The target is a methylated-DNA-[protein]-cysteine S-methyltransferase DNA binding domain-containing protein from Gammaproteobacteria.

Target sequence: MDLLSDYNYIYKTTIGAIGFKYDNYVLSELQILEKAKTRKNKTNNFIKDICKQIEYYLDGNLKEFQVDYIINGTNYQKKVLEAVSNIKYSETLTYSEVANKVKSHPRPVGNACRKNPLHLIIPCHRVIAINCVGGFAGSSFKENDFYIKKKNFLLGIERN

Starting binder sequence: EPDIYFAGGKEILRKFREEYPGASEEELARRLYPYLRERLPGISEEVILARALLYGRFIYEER

Predicted starting complex, target first:
């Protein structure tokens, strides 16, 4: 019943707990978790290297992560997330601009970004709306509160 | 089959594929290791070796 036990490792940072899934030195999930749960974790050099990079990033001292990863998902999700992965540090694209790159539409691009399995590594926080008001006509702004706060924090790190 | 996204980027794979077209998987890994080590300061030797083996295998299997 403990959904957080699905992760191989959980690391605590100033932006929250981060859950990892990996196999054979290839990362498959990196998730910034809203609620931290403390568990004994068996560490190794692969995880230590990634955690060190996360700390450098949070300090503003790392602009590109050096970790091999896979994306488990539909071909569409892979296409969107691959396009997003090319957005450079401190640069942004709108959902429409990403959609144009993959010959799609902004709403399904947004859905793919919400399901991003590799936070930080695949920089969906760099994909923005033209206005900062999320939720429009029936959207719940409350449902995105954690994500919006995380996104603004990460953009703030990269702006300076 | 999942697609692996390499931190060194596709440029490293292309470079080694072009420079060593007849190399075995083991020869590719042997040449990749020092190249990655030089460019990845702060990454542990274990992870660099694992990367070199993974990249060498990937290049070899693409042929």
């Amino acid at each position: 019943m403990d959904l957080l036990s699905d992760y191989n490792y959980i690391y605590k940072t100033t932006i929250g707990a981060i859950g990892f899934k990996y196999d054979n030195y290839v990362l498959s999930e990196l998730q910034i978790l809203e609620k931290a749960k403390t568990r004994k974790n068996k560490t190794n050099n692969f995880i230590k290297d990634i955690c060190k990079q996360i700390e450098y990033y949070l300090d503003g001292n790392l602009k590109e992560f050096q970790v091999d990863y896979i994306i488990n998902g539909t071909n569409y999700q892979k296409k969107v997330l691959e396009a997003v992965s090319n957005i450079k540090y401190s640069e942004t694209l709108t959902y429409s601009e990403v959609a144009n790159k993959v010959k799609s539409h902004p709403r399904p691009v947004g859905n793919a970004c919400r399901k991003n399995p590799l936070h930080l590594i695949i920089p969906c926080h760099r994909v923005i709306a033209i206005n900062c008001v999320g939720g429009f006509a029936g959207s719940s702004f409350k449902e995105n509160d954690f994500y919006i706060k995380k996104k603004n924090f990460l953009l703030g790190i990269e702006r300076n | 089959e999942p697609d692996i996204y390499f931190a060194g980027g596709k440029e490293i794979l292309r470079k080694f594929r072009e420079e060593y077209p007849g190399a075995s998987e083991e020869e590719l890994a042997r040449r990749l290791y020092p190249y990655l080590r030089e460019r990845l300061p702060g990454i542990s030797e274990e992870v660099i070796l694992a990367r070199a083996l993974l990249y060498g295998r990937f290049i070899y299997e693409e042929r």

Nothing here was measured in a laboratory: the structures and the outcomes alike are computed by a predictive model.

## Step 1: S44→M and A50→V

Relative to the template, which here is the starting binder, S44→M with A50→V seems to strongly disfavor complex formation with the target. S44 lies in the loop before the binder's third helix, where it rests on the target's N45 and hydrogen-bonds to D49 through both backbone and side chain. A50, on that helix, sits against the target's Y25. With both swaps in place, the model settles on no reliable placement for either residue. One likely factor is that methionine lacks the hydroxyl with which serine can bond to D49. The two swaps are not separated, and the template is unchanged.

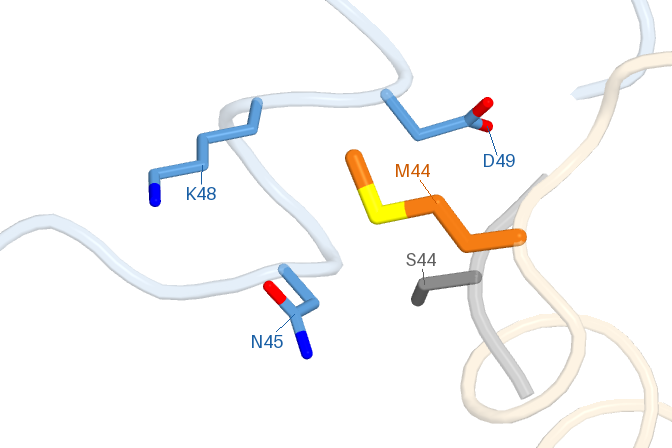
Binder swap S44→M near target residues N45, K48 and D49, with the old side chain gray, the new one orange and the target blue. These views use one predicted model apiece and draw its polar contacts as dashes; only those that persist from model to model count as bonds in the text.

## Step 2: F6→H and I43→M

Introducing F6→H and I43→M into the binder raises its predicted affinity for the target by a large margin. F6, on the binder's strand, only grazes the target's D68; H6 hydrogen-bonds to it. I43, in a loop, gives up its packing on D49 for light contacts with D49, Q53 and Q66. Nearby, the binder's A7 and G8 now pair backbone to backbone with the target's V67 and F65, while I4 loses its packing on I70. A polar histidine probably suits acidic D68 better than phenylalanine does, though the pair was tried only together. Both swaps enter the template.

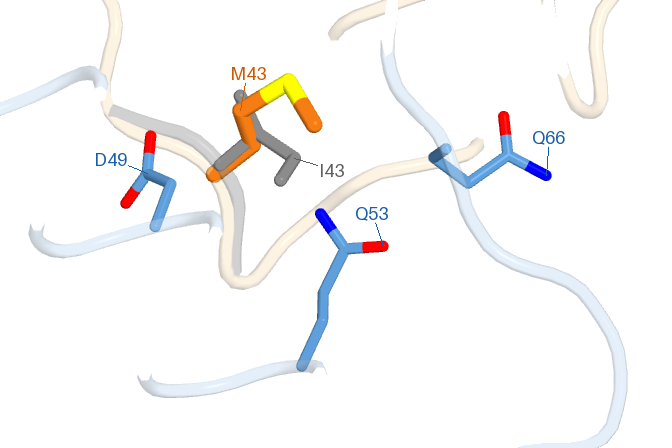
Binder swap I43→M near target residues D49, Q53 and Q66.

## Step 3: I4→N and Y5→I

With I4→N and Y5→I applied, binding to the target is presumably much reduced. Y5, on the binder's strand, pairs backbone to backbone with the target's Y69 and packs on Y69, I71 and E82. I5 keeps only a faint contact with D68. Next to it, N4 still brushes D68 and Y69 but no longer reaches V26 or I70. The binder's H6 and A7 also lose their bonds to D68 and V67. New contacts from the binder's K10 to E82 and Y55 to D68 do not make up the difference. Isoleucine has no aromatic ring to offer this surface, which may be part of the cost. The template stays as it was.

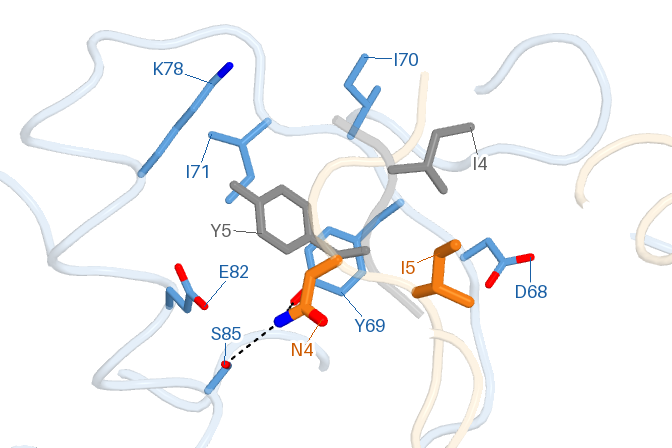
Binder swaps Y5→I and I4→N near target residues D68, Y69, I70, I71, K78, E82 and S85.

## Step 4: D3→Q and E46→D

As long as D3→Q and E46→D are included, the binder is predicted to outbind the template. At the binder's position 3, in the loop before the strand, both side chains touch the target's Y69 and I70 only lightly, and glutamine adds a light contact with E82. At position 46, on the third helix, glutamate and aspartate both hydrogen-bond to the target's Y25 and N45, but aspartate also packs on N45. The shorter acid may simply fit closer to N45 while keeping its charge. Neither swap can claim the gain alone, and both are carried forward.

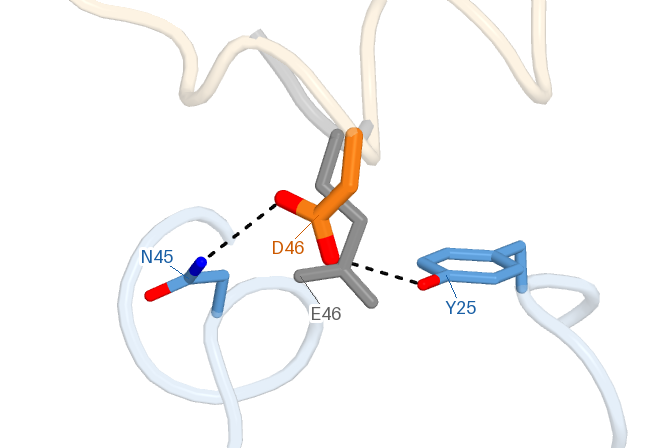
Binder swap E46→D near target residues Y25 and N45.

## Step 5: P2→Q and Y35→E

Model output for P2→Q with Y35→E: essentially unaltered binding to the target. P2, near the start of the binder, packs on the target's I70. Q2 keeps that packing and adds a hydrogen bond to N72, an option that proline's side chain lacks. Y35, on the binder's second helix, has no steady contact with the target, and neither does E35. The extra bond therefore brings no visible benefit in this pairing, and the contacts do not show whether Y35→E offsets it. Neither swap is kept.

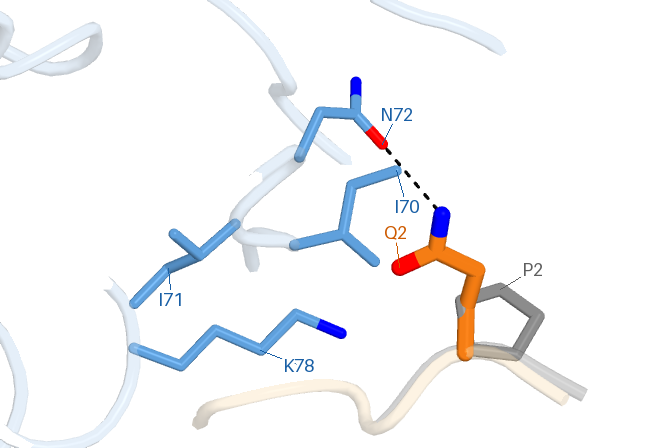
Binder swap P2→Q near target residues I70, I71, N72 and K78.

## Step 6: L40→N and F58→H

Relative to the template, L40→N with F58→H seems to disfavor complex formation with the target. L40, in a binder loop, packs on the target's Q66, whereas N40 merely grazes it. The binder's R51 also shifts, gaining packing on V67 and losing it on D68. Position 58, late in the third helix, makes no steady contact with the target before or after. Replacing a nonpolar leucine with a smaller, polar asparagine plausibly weakens the packing on Q66, although F58→H cannot be excluded as a contributor. The template is left alone.

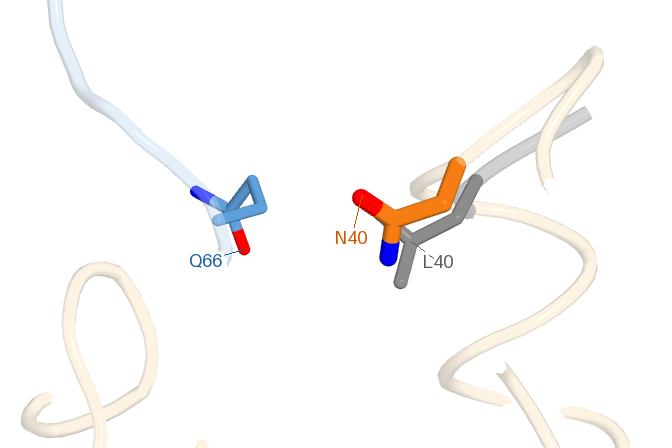
Binder swap L40→N near target residue Q66.

## Step 7: D46→A and L54→I

Introducing D46→A and L54→I into the binder sharply lowers its predicted affinity for the target. D46 hydrogen-bonds to the target's Y25 and N45 and packs on both; A46 retains only a slight touch on Y25. Further along the same helix, L54 packs on the target's D68, and I54 does the same. The binder's M43 gains packing on D49, while R51 loses its packing on D68. Alanine has no polar group in its side chain with which to replace the lost hydrogen bonds, the likeliest reason for the drop. Neither swap is adopted.

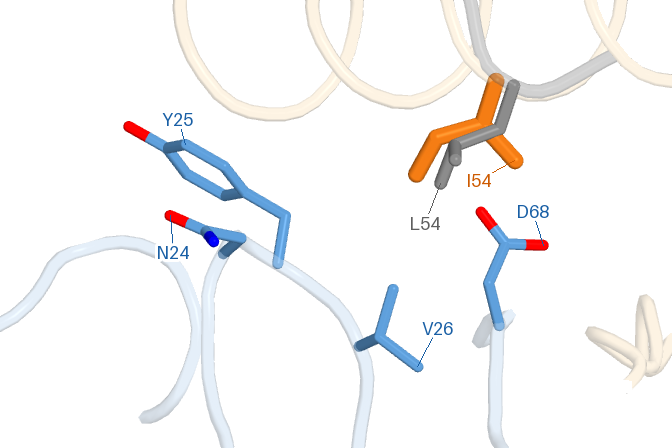
Binder swap L54→I near target residues N24, Y25, V26 and D68.

## Step 8: P2→Q and F58→H

With P2→Q and F58→H applied, binding to the target is presumably enhanced. Q2 exchanges proline's packing on the target's I70 for a hydrogen bond to N72. Position 58 again has no steady contact with the target, whether phenylalanine or histidine. The polar glutamine suits N72, but the same swap brought no gain beside Y35→E in step 5, and F58→H accompanied a loss in step 6. The contacts alone do not explain why this combination does better. Both swaps join the template.

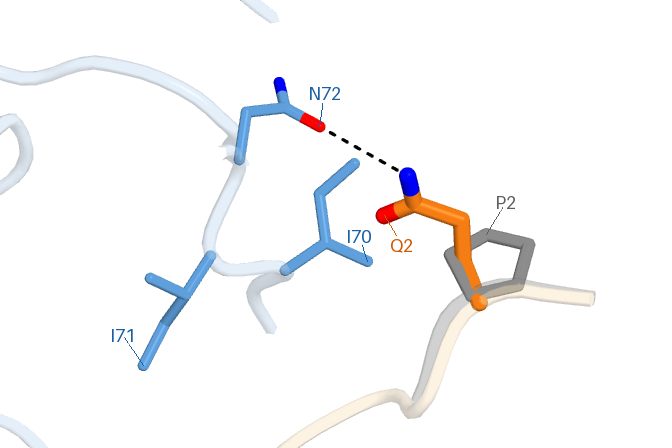
Binder swap P2→Q near target residues I70, I71 and N72.

## Step 9: K15→R and E18→R

As long as K15→R and E18→R are included, the binder is expected to underperform the template. Both positions lie on the binder's first helix, and none of the four side chains involved makes a steady contact with the target. K15→R preserves a positive charge, while E18→R turns a negative one positive. That reversal may matter within the binder or at longer range, but the contacts offer no direct explanation. The template keeps K15 and E18.

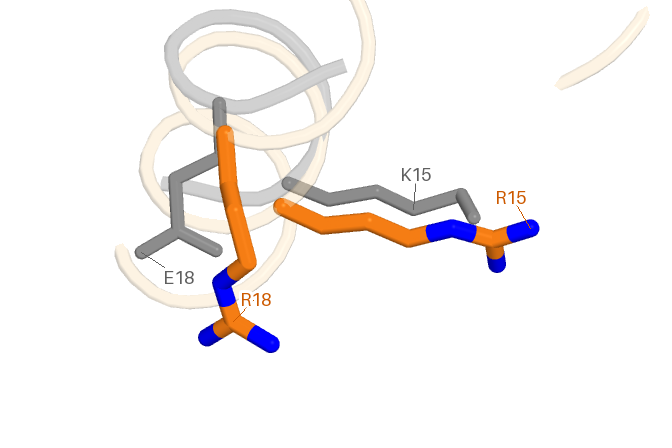
Binder swaps K15→R and E18→R, with no target residue close enough to be drawn.

## Step 10: L40→N and G42→Q

Model output for L40→N with G42→Q: severely impaired binding to the target. N40 once more reduces leucine's packing on the target's Q66 to a light touch. Two residues on in the same loop, G42 hydrogen-bonds through its backbone to the target's K52; Q42 loses that bond and forms one to Y56 instead. On the binder's third helix, D46 loses its packing on Y25 and R51 its packing on D68. Glycine has no side chain to accommodate, so glutamine's added bulk may disturb the loop. The loss is larger than in step 6, but the companion swap differs too. The template does not change.

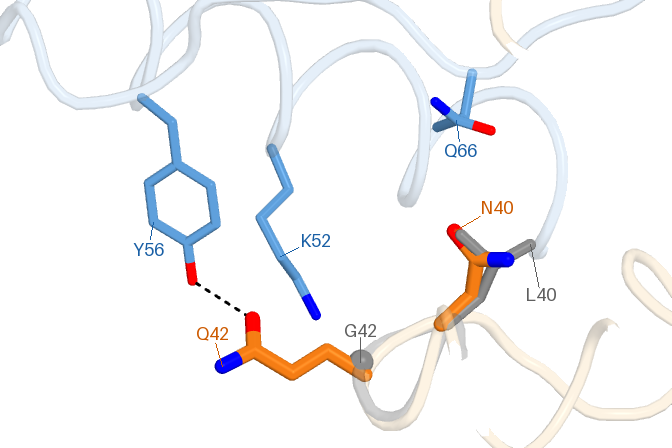
Binder swaps G42→Q and L40→N near target residues K52, Y56 and Q66.

## Step 11: H6→R and A7→L

Relative to the template, H6→R with A7→L seems to strongly disfavor complex formation with the target. H6 hydrogen-bonds to the target's D68, while R6 only brushes D68 and V67. A7 pairs backbone to backbone with V67 and packs on V67 and Y69; L7 retains just a faint contact with Q66. The binder's G8 loses its backbone pairing with F65, and K10 its bond to N86. Leucine's greater size may be hard to fit where alanine lies close to the target. The separate costs remain unknown, and H6 and A7 stay.

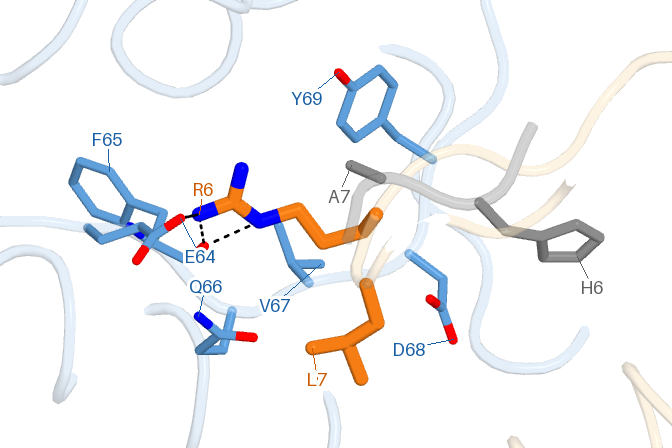
Binder swaps A7→L and H6→R, with the old binder laid onto the new pose, near target residues E64, F65, Q66, V67, D68 and Y69.

## Step 12: K15→R and R17→Q

Introducing K15→R and R17→Q into the binder leaves its predicted affinity for the target about the same. Both residues are on the binder's first helix, and neither the old nor the new side chains steadily touch the target. A neutral result fits that lack of contact. Since K15→R is tolerated here, the loss in step 9 points toward E18→R, though the different pairings keep this tentative. The template retains K15 and R17.

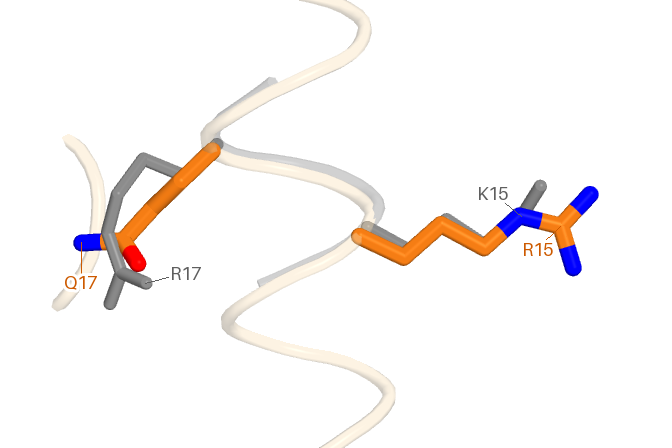
Binder swaps K15→R and R17→Q, with no target residue close enough to be drawn.

## Step 13: Q2→E and I4→G

With Q2→E and I4→G applied, binding to the target is presumably much reduced. Q2 hydrogen-bonds to the target's N72, and I4 lightly touches V26, D68, Y69 and I70. Both belong to the loop leading into the binder's strand. After the swaps, the model finds no dependable position for either residue. Glycine removes isoleucine's whole nonpolar side chain, a plausible source of trouble, while glutamate adds a negative charge whose separate effect is unknown. The template remains in place.

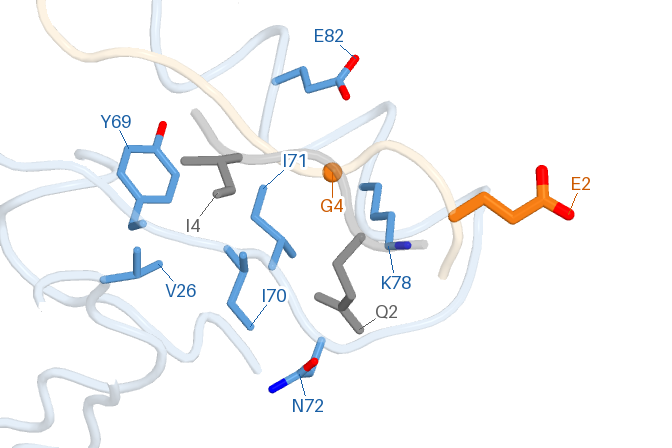
Binder swaps I4→G and Q2→E, with the variant laid onto the earlier design's pose, near target residues V26, Y69, I70, I71, N72, K78 and E82.

## Step 14: A7→Y and A50→L

As long as A7→Y and A50→L are included, the binder is predicted to fall far short of the template. A7, on the binder's strand, pairs with the target's V67 and packs on V67 and Y69. A50, on the third helix, packs on Y25. Neither replacement has a placement the model can commit to. Both swaps put a much larger side chain where a small one meets the target, so crowding is a reasonable inference, but the result cannot be divided between them. Both alanines stay.

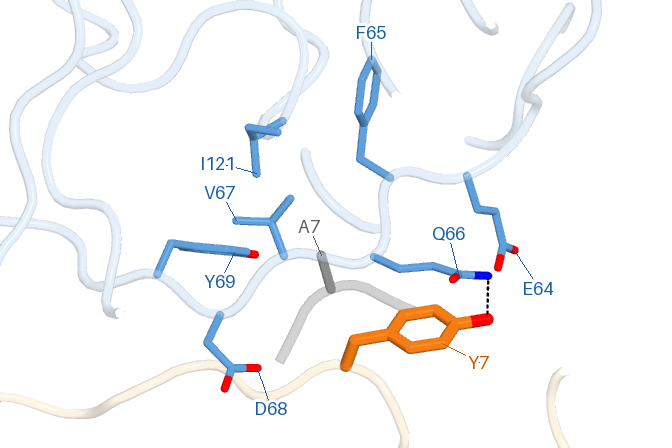
Binder swap A7→Y near target residues E64, F65, Q66, V67, D68, Y69 and I121.

## Step 15: A7→K and R51→Q

Model output for A7→K with R51→Q: impaired binding to the target. K7 keeps the backbone pairing with the target's V67 and gains much else, packing on F65 and I121 and hydrogen-bonding through its side chain to the backbones of S85 and I121. Meanwhile Q51 keeps its bond to Q66 but loses arginine's salt bridge with D68 and its packing on V67 and D68. Neutral glutamine cannot replace that charge pairing, which may outweigh the new contacts. The template still carries A7 and R51.

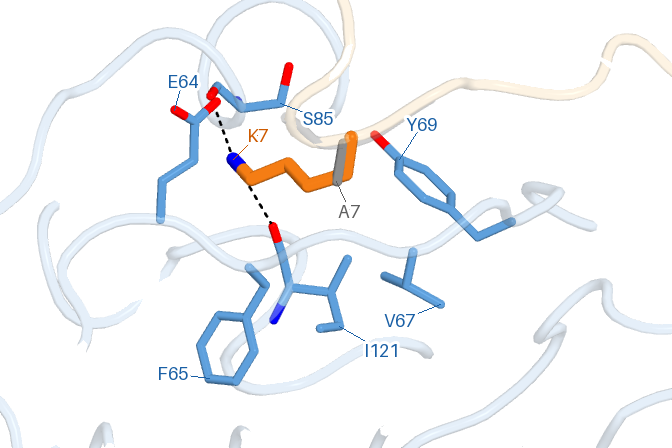
Binder swap A7→K near target residues E64, F65, V67, Y69, S85 and I121.

## Step 16: Q3→R and D46→E

Relative to the template, Q3→R with D46→E seems to strongly disfavor complex formation with the target. R3 forms a salt bridge with the target's E82, which Q3 touches only lightly. E46 keeps the hydrogen bonds to Y25 and N45 and the packing on Y25, but loses aspartate's packing on N45. The longer acid may fit less well there, consistent with the opposite swap in step 4. Even so, such a small contact change hardly accounts for so large a drop. The template holds.

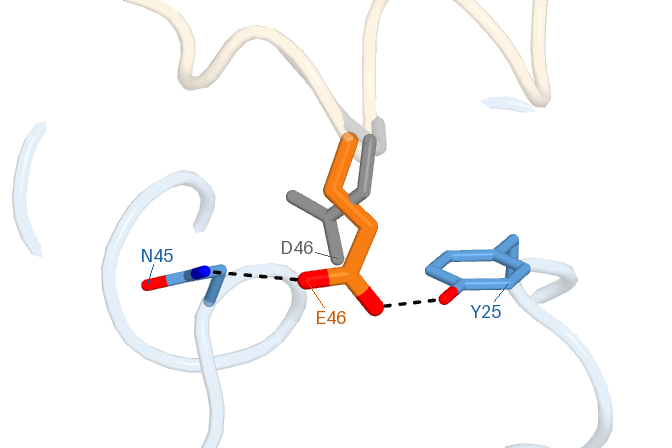
Binder swap D46→E near target residues Y25 and N45.

## Step 17: A50→N and R51→Y

Introducing A50→N and R51→Y into the binder greatly lowers its predicted affinity for the target. N50 still packs on the target's Y25. Y51 packs on F46, V67 and D68, but arginine's salt bridge with D68 and its contacts with Q66 are gone. The neighboring D46 also loses its packing on Y25. Tyrosine brings an aromatic ring but no positive charge to pair with D68, a probable weakness. Neither swap is taken up.

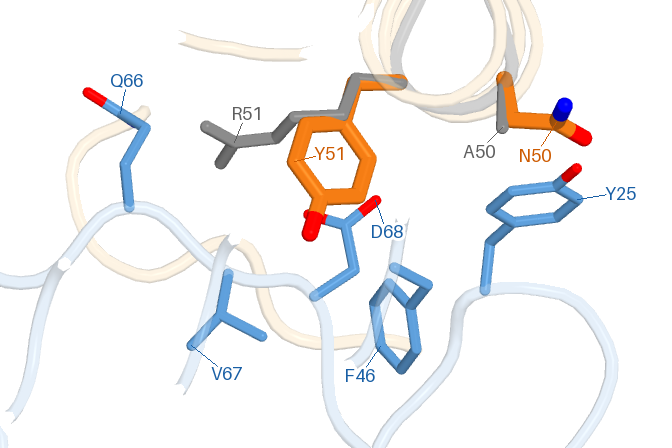
Binder swaps R51→Y and A50→N near target residues Y25, F46, Q66, V67 and D68.

## Step 18: Q3→G and L54→F

With Q3→G and L54→F applied, binding to the target is presumably much reduced. G3 loses the light contact with the target's E82 but still grazes Y69 and I70. F54, on the binder's third helix, keeps leucine's packing on D68 and adds Y25 and V26. Contact is gained overall, yet the prediction falls, and the contacts do not say why. The template from step 8 is therefore the overall best, predicted to bind far better than the starting binder. It carries P2→Q, D3→Q, F6→H, I43→M, E46→D and F58→H.

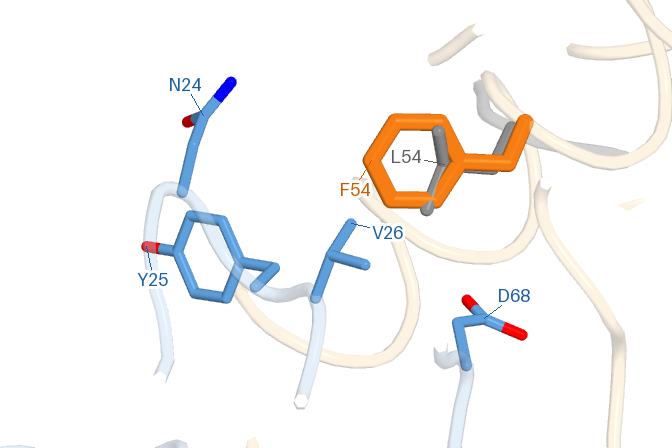
Binder swap L54→F near target residues N24, Y25, V26 and D68.

Final binder sequence: EQQIYHAGGKEILRKFREEYPGASEEELARRLYPYLRERLPGMSEDVILARALLYGRHIYEER

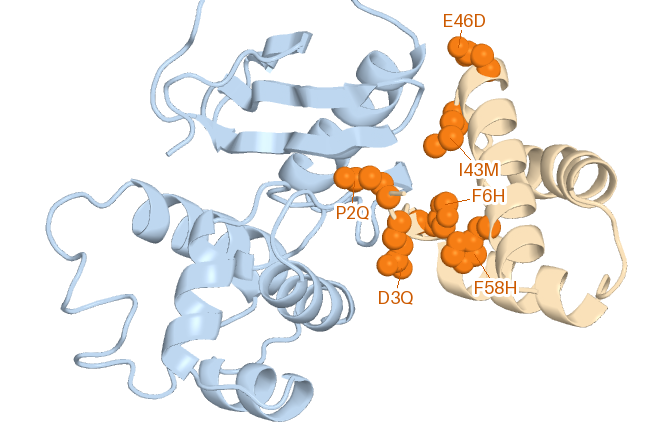
The whole final complex, with the target pale blue, the binder pale orange and the side chains that differ from the start shown as orange spheres.

## What this target wants from a binder

The predictions favor a binder that lays a strand along the target's F65 to Y69 and sets a helix against Y25, N45 and D68. On the strand, position 5 favors tyrosine, position 6 a histidine that can bond to D68, and position 7 a small alanine; leucine, tyrosine and lysine at position 7 all accompany losses. Before the strand, a nonpolar side chain is favored at position 4. Glutamine at position 2 can bond to N72, but its benefit depends on what accompanies it.

In the loop before the third helix, the predictions favor leucine at 40, glycine at 42 and serine at 44. On that helix, aspartate at 46 does better than alanine or glutamate, alanine at 50 better than anything larger, and arginine at 51, facing D68, better than glutamine or tyrosine. Leucine at 54 is the safest choice so far. These preferences stay provisional, because every swap was tried with a partner.

The pattern to avoid is bulk at the small positions and the loss of polar or charged partners for Y25, N45, D49 and D68. Added contacts are no guarantee: lysine at 7, arginine at 3 and phenylalanine at 54 all gain some, in combinations predicted to bind worse. Nor is a residue away from the interface automatically free to change, as the first-helix swaps in step 9 suggest.